# Reshaping a nanobody against a bacterial DUF4145 protein

The surface this nanobody covered on its target, a bacterial DUF4145 domain-containing protein, was mostly helical, with hydrophobic and charged side chains side by side and a few loop residues nearby. All structures and effects on binding described here were computed, and none was measured.

Target sequence: MQGVMLGQLNTLKHDIENDLIFNLEKQTIGSVVADFLSLAKVSIEEKNKDVAAVLASAAIEDALKRYALLNGLEISEKKMDEVVNAIKSVGLLKGPQASLLSAYVKTRNKAFHAEWDNLETPEVKSLISFTEEFILKNLS

Starting nanobody: QVQLQESGGGLVQPGGSLRLSCAASGDIRNFYLMGWYRQSPGKQRELVATIIYEYFIFHVYSVKGRFTISRENAKNAWYLQMNSLKPEDTGVYYCHAISRGYRNSWGQGTQVTVSS

Here is the predicted structure of the unmutated complex.
């Protein structure tokens, strides 16, 4: 996953009606992450855990990269592990989120390696919830 | 309701190429995501590649570098270019989309057989 600048992002009224967990007045990338999480929840309801896992994994990776950038870390073209290590090494993550981050990075890696048989729906739901809390606490 | 139709499947030798097409009855600029799944014999249908919100492209690692998903808004279609095909790629390939209003759509499937 890459940190991607959106060329154009339309403010869509129907995005408010899609059970977005985040305030749509946040930065453009924050708005896209909220859309990914909404789609992930829909995908779980439609029994598409693989798509849900990809969406939630993209959301947490983008949220972590955004958090690193907002706090002045150099993370350009770094792998997810390197971004996580950079955030931890300067003490930007504390408490329960720091303790659980490695587990959710493993969940993301399962999705990207197509280890679908080792990736259960409750684990994907937990990743979605972790990502929501991370964004709310650190990017709001 | 959006209708999806796959084409381009077939029989191919290992190392060969195929291009799958998914034609949609609606304007794909209104889609939140579009993608390709495959179902190998005896396995569940699994995600292969997807385009999300026109800008985020994902391929599972086993096909990354060999398969390329793309879209063509003018034709209301998206594609899966499959190069360097392996017997493991054999299966039924389905196109999939989630459109505005969070409606799921699936194609009927197209058979891809990679036979040595």
């Amino acid at each position: 996953m890459q940190g991607v600048m959106l060329g154009q992002l339309n403010t869509l009224k129907h995005d408010i009606e899609n059970d977005l967990i985040f305030n749509l007045e946040k930065q453009t990338i924050g708005s896209v992450v909220a859309d990914f999480l909404s789609l992930a929840k829909v995908s779980i309801e439609e029994k598409n855990k693989d798509v849900a896992a990809v969406l939630a994994s993209a959301a947490i990776e983008d949220a972590l990269k955004r958090y690193a950038l907002l706090n002045g870390l150099e993370i350009s073209e770094k792998k997810m592990d390197e971004v996580v290590n950079a955030i931890k090494s300067v003490g930007l993550l504390k408490g329960p989120q720091a303790s659980l981050l490695s587990a959710y990075v493993k969940t993301r890696n399962k999705a990207f390696h197509a280890e679908w048989d080792n990736l259960e729906t409750p684990e994907v739901k937990s990743l979605i919830s972790f990502t929501e809390e991370f964004i709310l606490k650190n990017l709001s | 309701q959006v209708q999806l139709q796959e084409s381009g499947g077939g029989l191919v030798q290992p190392g060969g190429s195929l291009r799958l097409s998914c034609a949609a009855s609606g304007d794909i600029r209104n889609f939140y995501l579009m993608g390709w799944y495959r179902q190998s014999p005896g396995k569940q249908r699994e995600l292969v590649a997807t385009i999300i919100y026109e800008y985020f492209i994902f391929h599972v690692y086993s096909v990354k570098g060999r398969f390329t998903i793309s879209r063509e808004n003018a034709k209301n279609a998206w594609y899966l270019q499959m190069n360097s095909l392996k017997p493991e790629d054999t299966g039924v390939y389905y196109c999939h989309a989630i459109s505005r209003g969070y409606r799921n759509s699936w194609g009927q499937g197209t058979q891809v057989t990679v036979s040595s």

Numbering runs sequentially along each chain and follows no antibody scheme. A script chose the swaps, always making them in the binder and on the best design so far. The starting nanobody could not be placed reliably on the target.

## Trial 1: I52L, Y55R and Y102W

I52L and Y55R changed CDR2, and Y102W enlarged a ring in CDR3. None of the old residues had known partners. The interface after these swaps was predicted to be less stable. The variant's position was also uncertain, so no contact explained the loss, and the swaps were dropped.

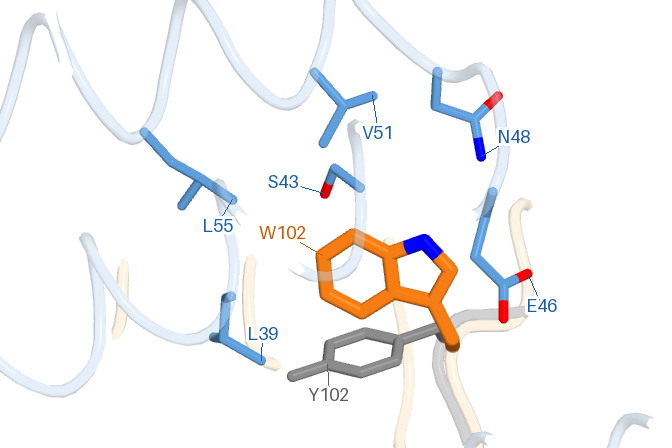
Y102W near target L39, E46 and V51, with the old binder laid onto the new pose, the old side chain gray, the new one orange and target residues blue. Throughout, dashed lines are the polar contacts of just the one model drawn; a bond that most other predictions lack is treated as absent in the text.

## Trial 2: Y53L, F58Y and R100K

Y53L removed a ring from CDR2, F58Y added a hydroxyl to another, and R100K kept a positive charge in CDR3, all at positions without assigned contacts. The modelled complex seemed about as tightly bound as before. It still lacked a dependable pose, and the starting design stayed.

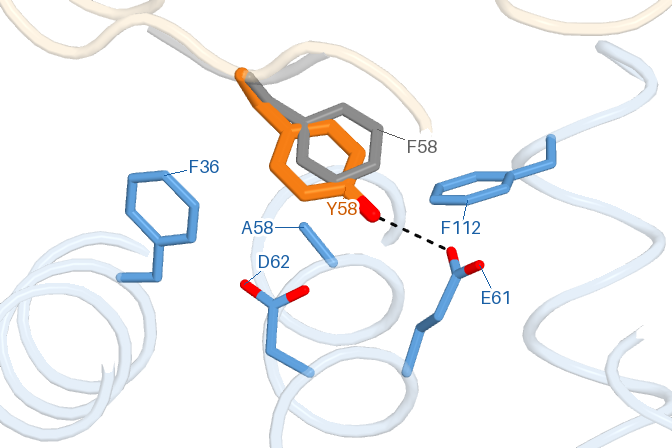
F58Y near target F36, A58 and F112, with the old binder laid onto the new pose.

## Trial 3: R100L

R100L replaced the CDR3 arginine, whose partners were unknown, with a hydrophobic side chain. Predicted affinity decreased, and the swap was discarded. Leucine may have been a poor fit for an exposed position, but there was no trustworthy pose to check this against.

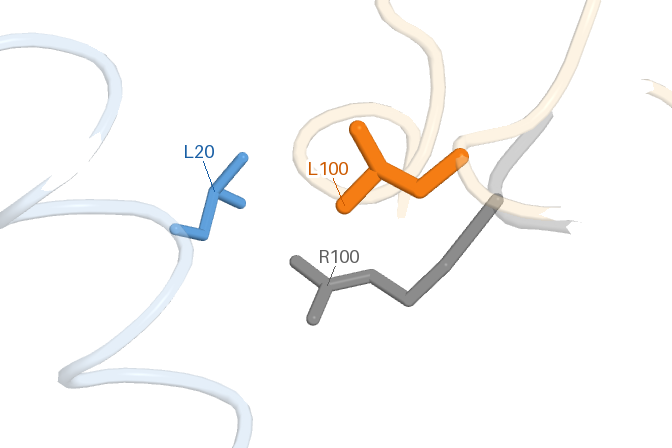
R100L and target L20, with the old binder laid onto the new pose.

## Trial 4: I52L and Y53G

I52L moved a side-chain branch and Y53G removed the neighboring ring, in a CDR2 with no established contacts. The variant's predicted grip was looser than the starting design's. Its placement remained unresolved, leaving the cause open, and neither swap was kept.

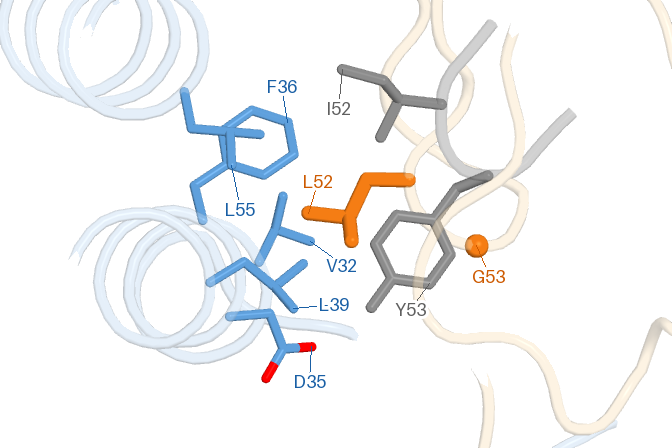
I52L and Y53G near target D35, F36 and L55.

## Trial 5: Y53G and F58M

Y53G and F58M took two rings out of CDR2, neither with a known partner. The computed strength of binding shrank. Again there were no reliable contacts to read, and the pair was set aside.

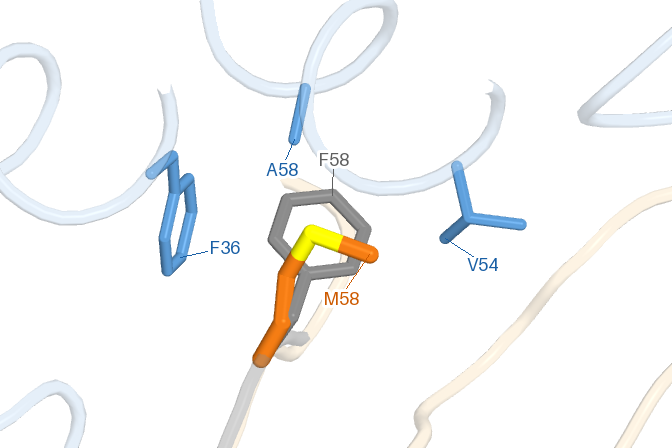
F58M near target F36, V54 and A58, with the old binder laid onto the new pose.

## Trial 6: Y32K

Y32K put a flexible, positively charged side chain in CDR1, in place of a tyrosine with no assigned contacts. This variant's predicted affinity increased, and it became the best design so far.

The binder now had a credible pose. Its K32 formed a salt bridge with target D35 and lay against target L39. Lysine probably suited the spot because its hydrocarbon stem could cover the leucine while its charged tip reached the aspartate.

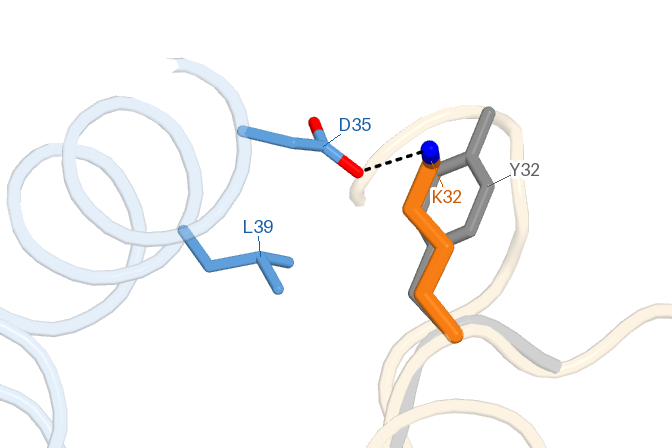
Y32K beside target D35 and L39, with the old binder laid onto the new pose.

## Trial 7: I57N

I57N made a CDR2 residue polar where the isoleucine had no lasting contact with the target. The modelled interface was about as stable as before, and the swap was not adopted. The asparagine found no partner either, although the pose shifted and binder L47 lost touch with target V54. The position seemed to contribute little directly.

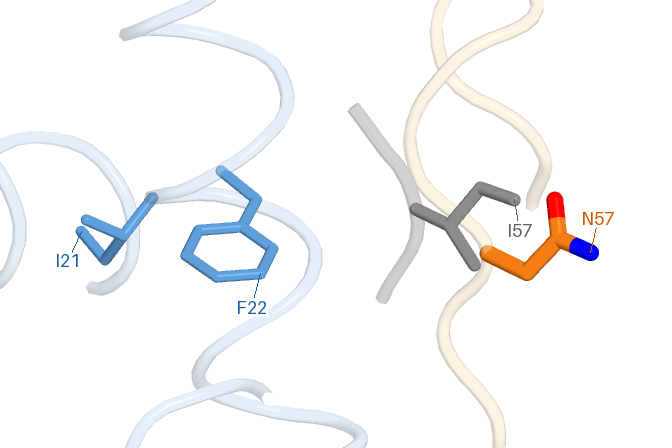
I57N with target I21 and F22.

## Trial 8: N104S

N104S shortened a CDR3 asparagine that rested against target E46 and hydrogen-bonded to target N48. The complex seemed just as tightly bound in the prediction, so the Y32K design stayed. In a shifted pose, the serine hydrogen-bonded to target E46 instead, plausibly an even exchange of polar contacts.

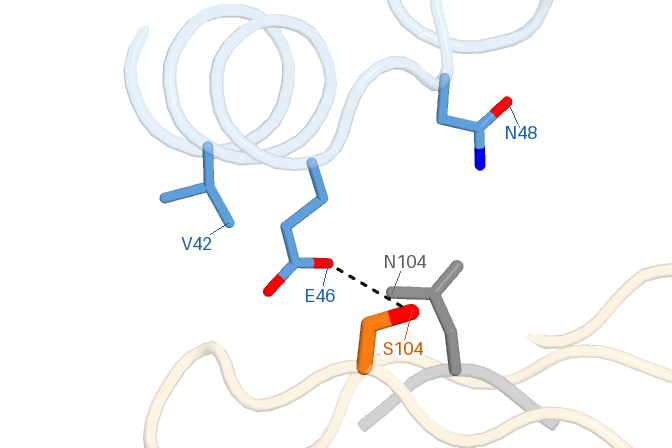
N104S near target V42, E46 and N48.

## Trial 9: L33T

L33T put a smaller, more polar residue in CDR1, where the leucine had nestled against target V51 and L55. Predicted affinity decreased sharply, and the swap was rejected. The binder could no longer be placed with confidence. Threonine probably lacked the reach to cover those two hydrophobic side chains and brought a hydroxyl into a nonpolar setting.

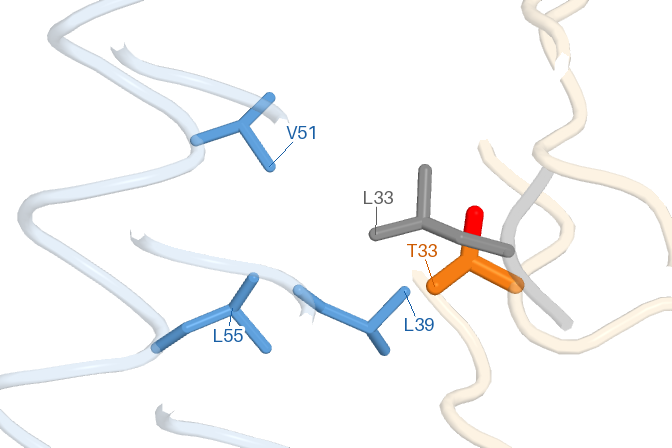
L33T near target L39, V51 and L55.

## Trial 10: F56W, I57N and N104S

F56W enlarged a CDR2 ring that touched target F36. It came with I57N, at a position without a partner, and N104S, where the asparagine met target E46 and N48. The variant's computed grip was tighter, and all three swaps were carried forward.

Binder W56 spread across target F36, V54, A58 and F112, while N57 stayed free and S104 hydrogen-bonded to target E46. As the pose shifted, binder L33 left target V51 and binder Y102 lost a hydrogen bond to target D35. Since the other two swaps had each been neutral alone, the broad indole covering a hydrophobic patch was the likeliest cause, though it was never tested by itself.

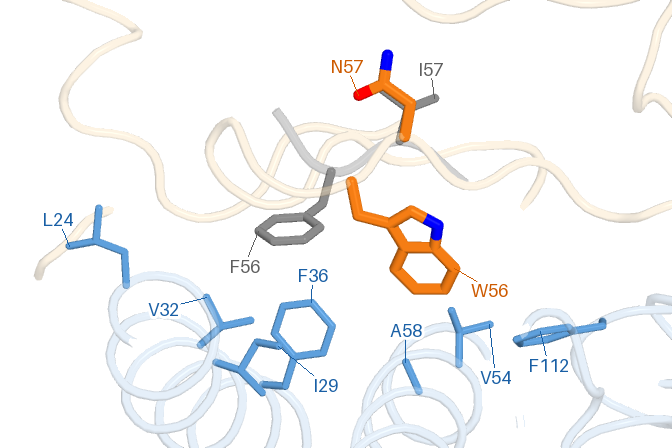
F56W and I57N near target F36, V54, A58 and F112.

## Trial 11: I52V and R100K

I52V trimmed a CDR2 residue lying against target F36 and L55, and R100K changed a CDR3 residue with no persistent contact. The predicted strength of binding grew, and both swaps were kept.

Binder V52 touched only target F36, and K100 remained unengaged. Binder L33 gained target L39, while binder W56 lost target F112. The smaller valine may have let its neighbors settle, but the contacts did not clearly explain the gain or assign it to either swap.

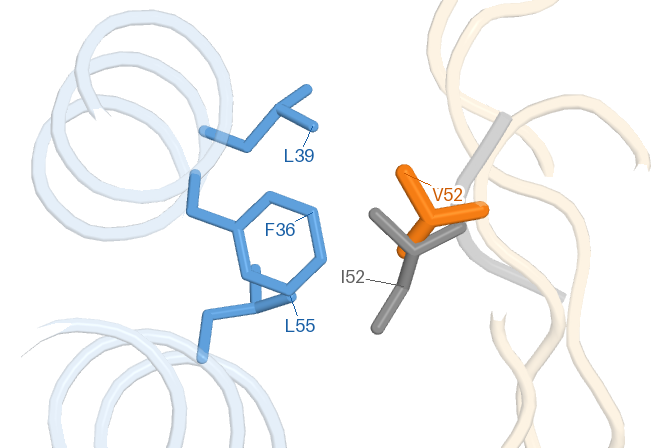
I52V near target F36, L39 and L55, with the old binder laid onto the new pose.

## Trial 12: Y53G, E54D and I98L

In CDR2, Y53G removed a tyrosine that leaned on and hydrogen-bonded to target D35, and E54D shortened an acid with no partner. In CDR3, I98L reshaped a residue touching target L39. The variant's predicted affinity increased, making it the best design so far.

Binder G53 and D54 made no regular contacts, and L98 met target V42. The pose shifted, with binder L33 regaining target V51, Y55 reaching target F36, and the S104 backbone hydrogen-bonding to target E46. Binder K32 lost its salt bridge to target D35, and Y102 left target S38. Better hydrophobic seating may have outweighed those losses. Y53G had also appeared in two weaker variants, so glycine could not be called helpful in itself.

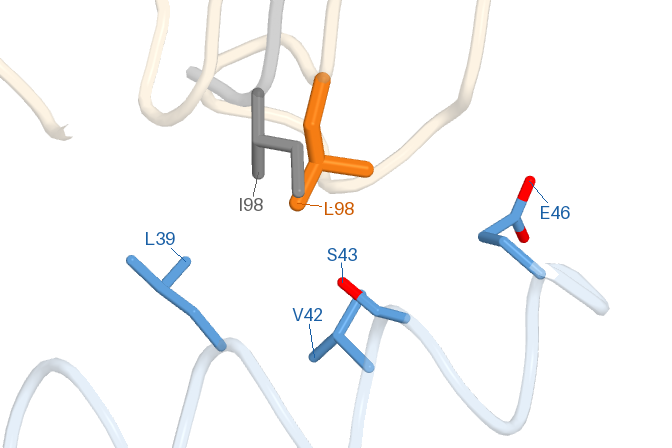
I98L near target L39, V42, S43 and E46.

## Trial 13: F58R and R103K

F58R put a charge in place of a CDR2 ring that contacted target V54 and F112. R103K changed a CDR3 arginine that only grazed target E46. The interface was predicted to be much less stable, and the swaps were dropped. No reliable pose remained. A charge against that hydrophobic pair seemed the likelier problem, although R103K could have contributed.

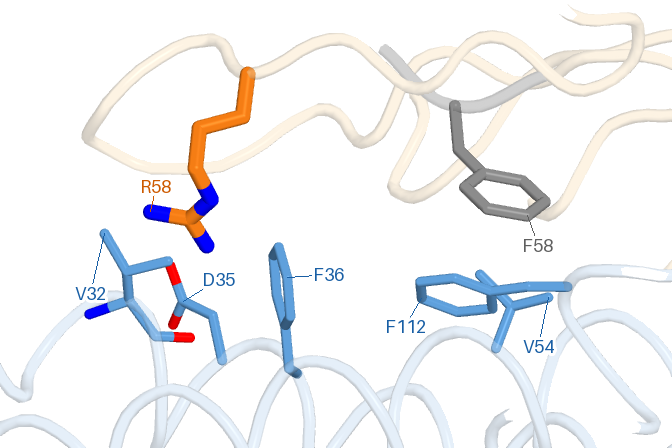
F58R near target F36, V54 and F112, with the variant laid onto the earlier design's pose.

## Trial 14: Y55I and F58Y

In CDR2, Y55I replaced a tyrosine that covered target V32 and F36 and hydrogen-bonded to target D35. F58Y added a hydroxyl to the ring against target V54 and F112. The modelled complex seemed far more loosely bound, and the variant was rejected.

Its placement became uncertain. Isoleucine could supply neither the flat ring nor the hydrogen bond, and the new hydroxyl may have been hard to bury. F58Y had been part of neutral trial 2, but that design had no defined pose to lose.

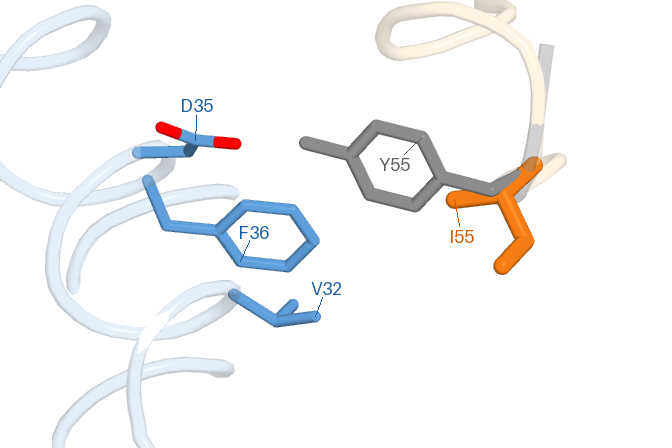
Y55I near target V32, D35 and F36, with the variant laid onto the earlier design's pose.

## Trial 15: V52D and F58V

V52D placed an acid where the binder's valine touched target F36, and F58V shrank the side chain against target V54 and F112. Predicted affinity fell steeply, and neither swap was kept. The pose again dissolved into uncertainty. Burying a carboxylate and underfilling a hydrophobic contact could each have been costly, and the trial did not separate them.

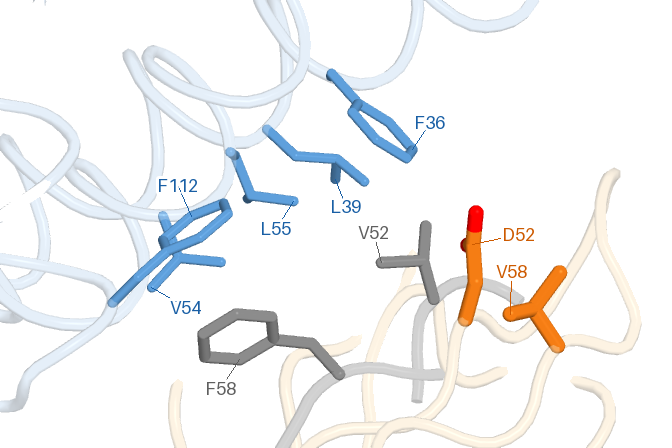
V52D and F58V near target F36, V54 and F112, with the variant laid onto the earlier design's pose.

## The resulting design

The design from trial 12 was the best overall, carrying Y32K, I52V, Y53G, E54D, F56W, I57N, I98L, R100K and N104S. It had a confidently modelled interface and was predicted to bind far better than the start.

Final nanobody: QVQLQESGGGLVQPGGSLRLSCAASGDIRNFKLMGWYRQSPGKQRELVATIVGDYWNFHVYSVKGRFTISRENAKNAWYLQMNSLKPEDTGVYYCHALSKGYRSSWGQGTQVTVSS

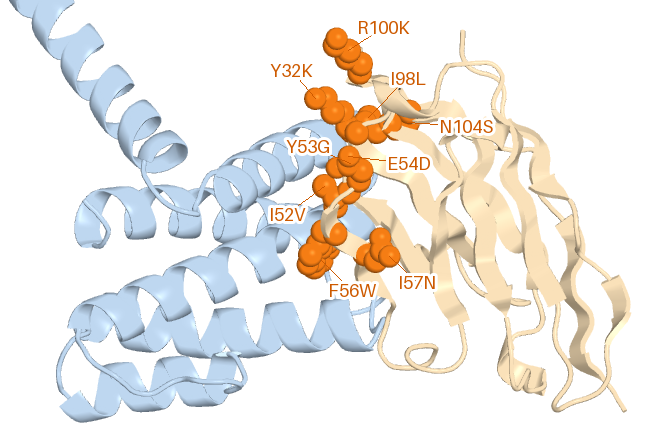
The final complex, with the target pale blue, the binder pale orange and side chains that differ from the start as orange spheres.

## What this target wants

The predictions favored broad hydrophobic cover of the target's helical face. Binder W56 spanned target F36, V54 and A58, F58 met target V54 and F112, and the small V52 touched target F36. Binder L33 covered target V51 and L55, while L98 and Y102 met target V42. The unchanged framework also took part, notably binder L47 against target V51, V54 and W116, and Y61 against target F112 and H113.

Hydrogen bonds complemented this cover, from binder Y55 to target D35, from S104 to target E46, and from Y37 and H96 to target N48. Lysine at binder position 32 was favored over tyrosine, though it ended up touching target L39 without its salt bridge.

The predictions argued against a smaller, polar residue at binder position 33. Less directly, since those swaps came in groups, they argued against an acid at 52, losing the tyrosine at 55, or replacing the phenylalanine at 58. They favored keeping those positions nonpolar or aromatic, with small polar residues tolerated at 57 and 104.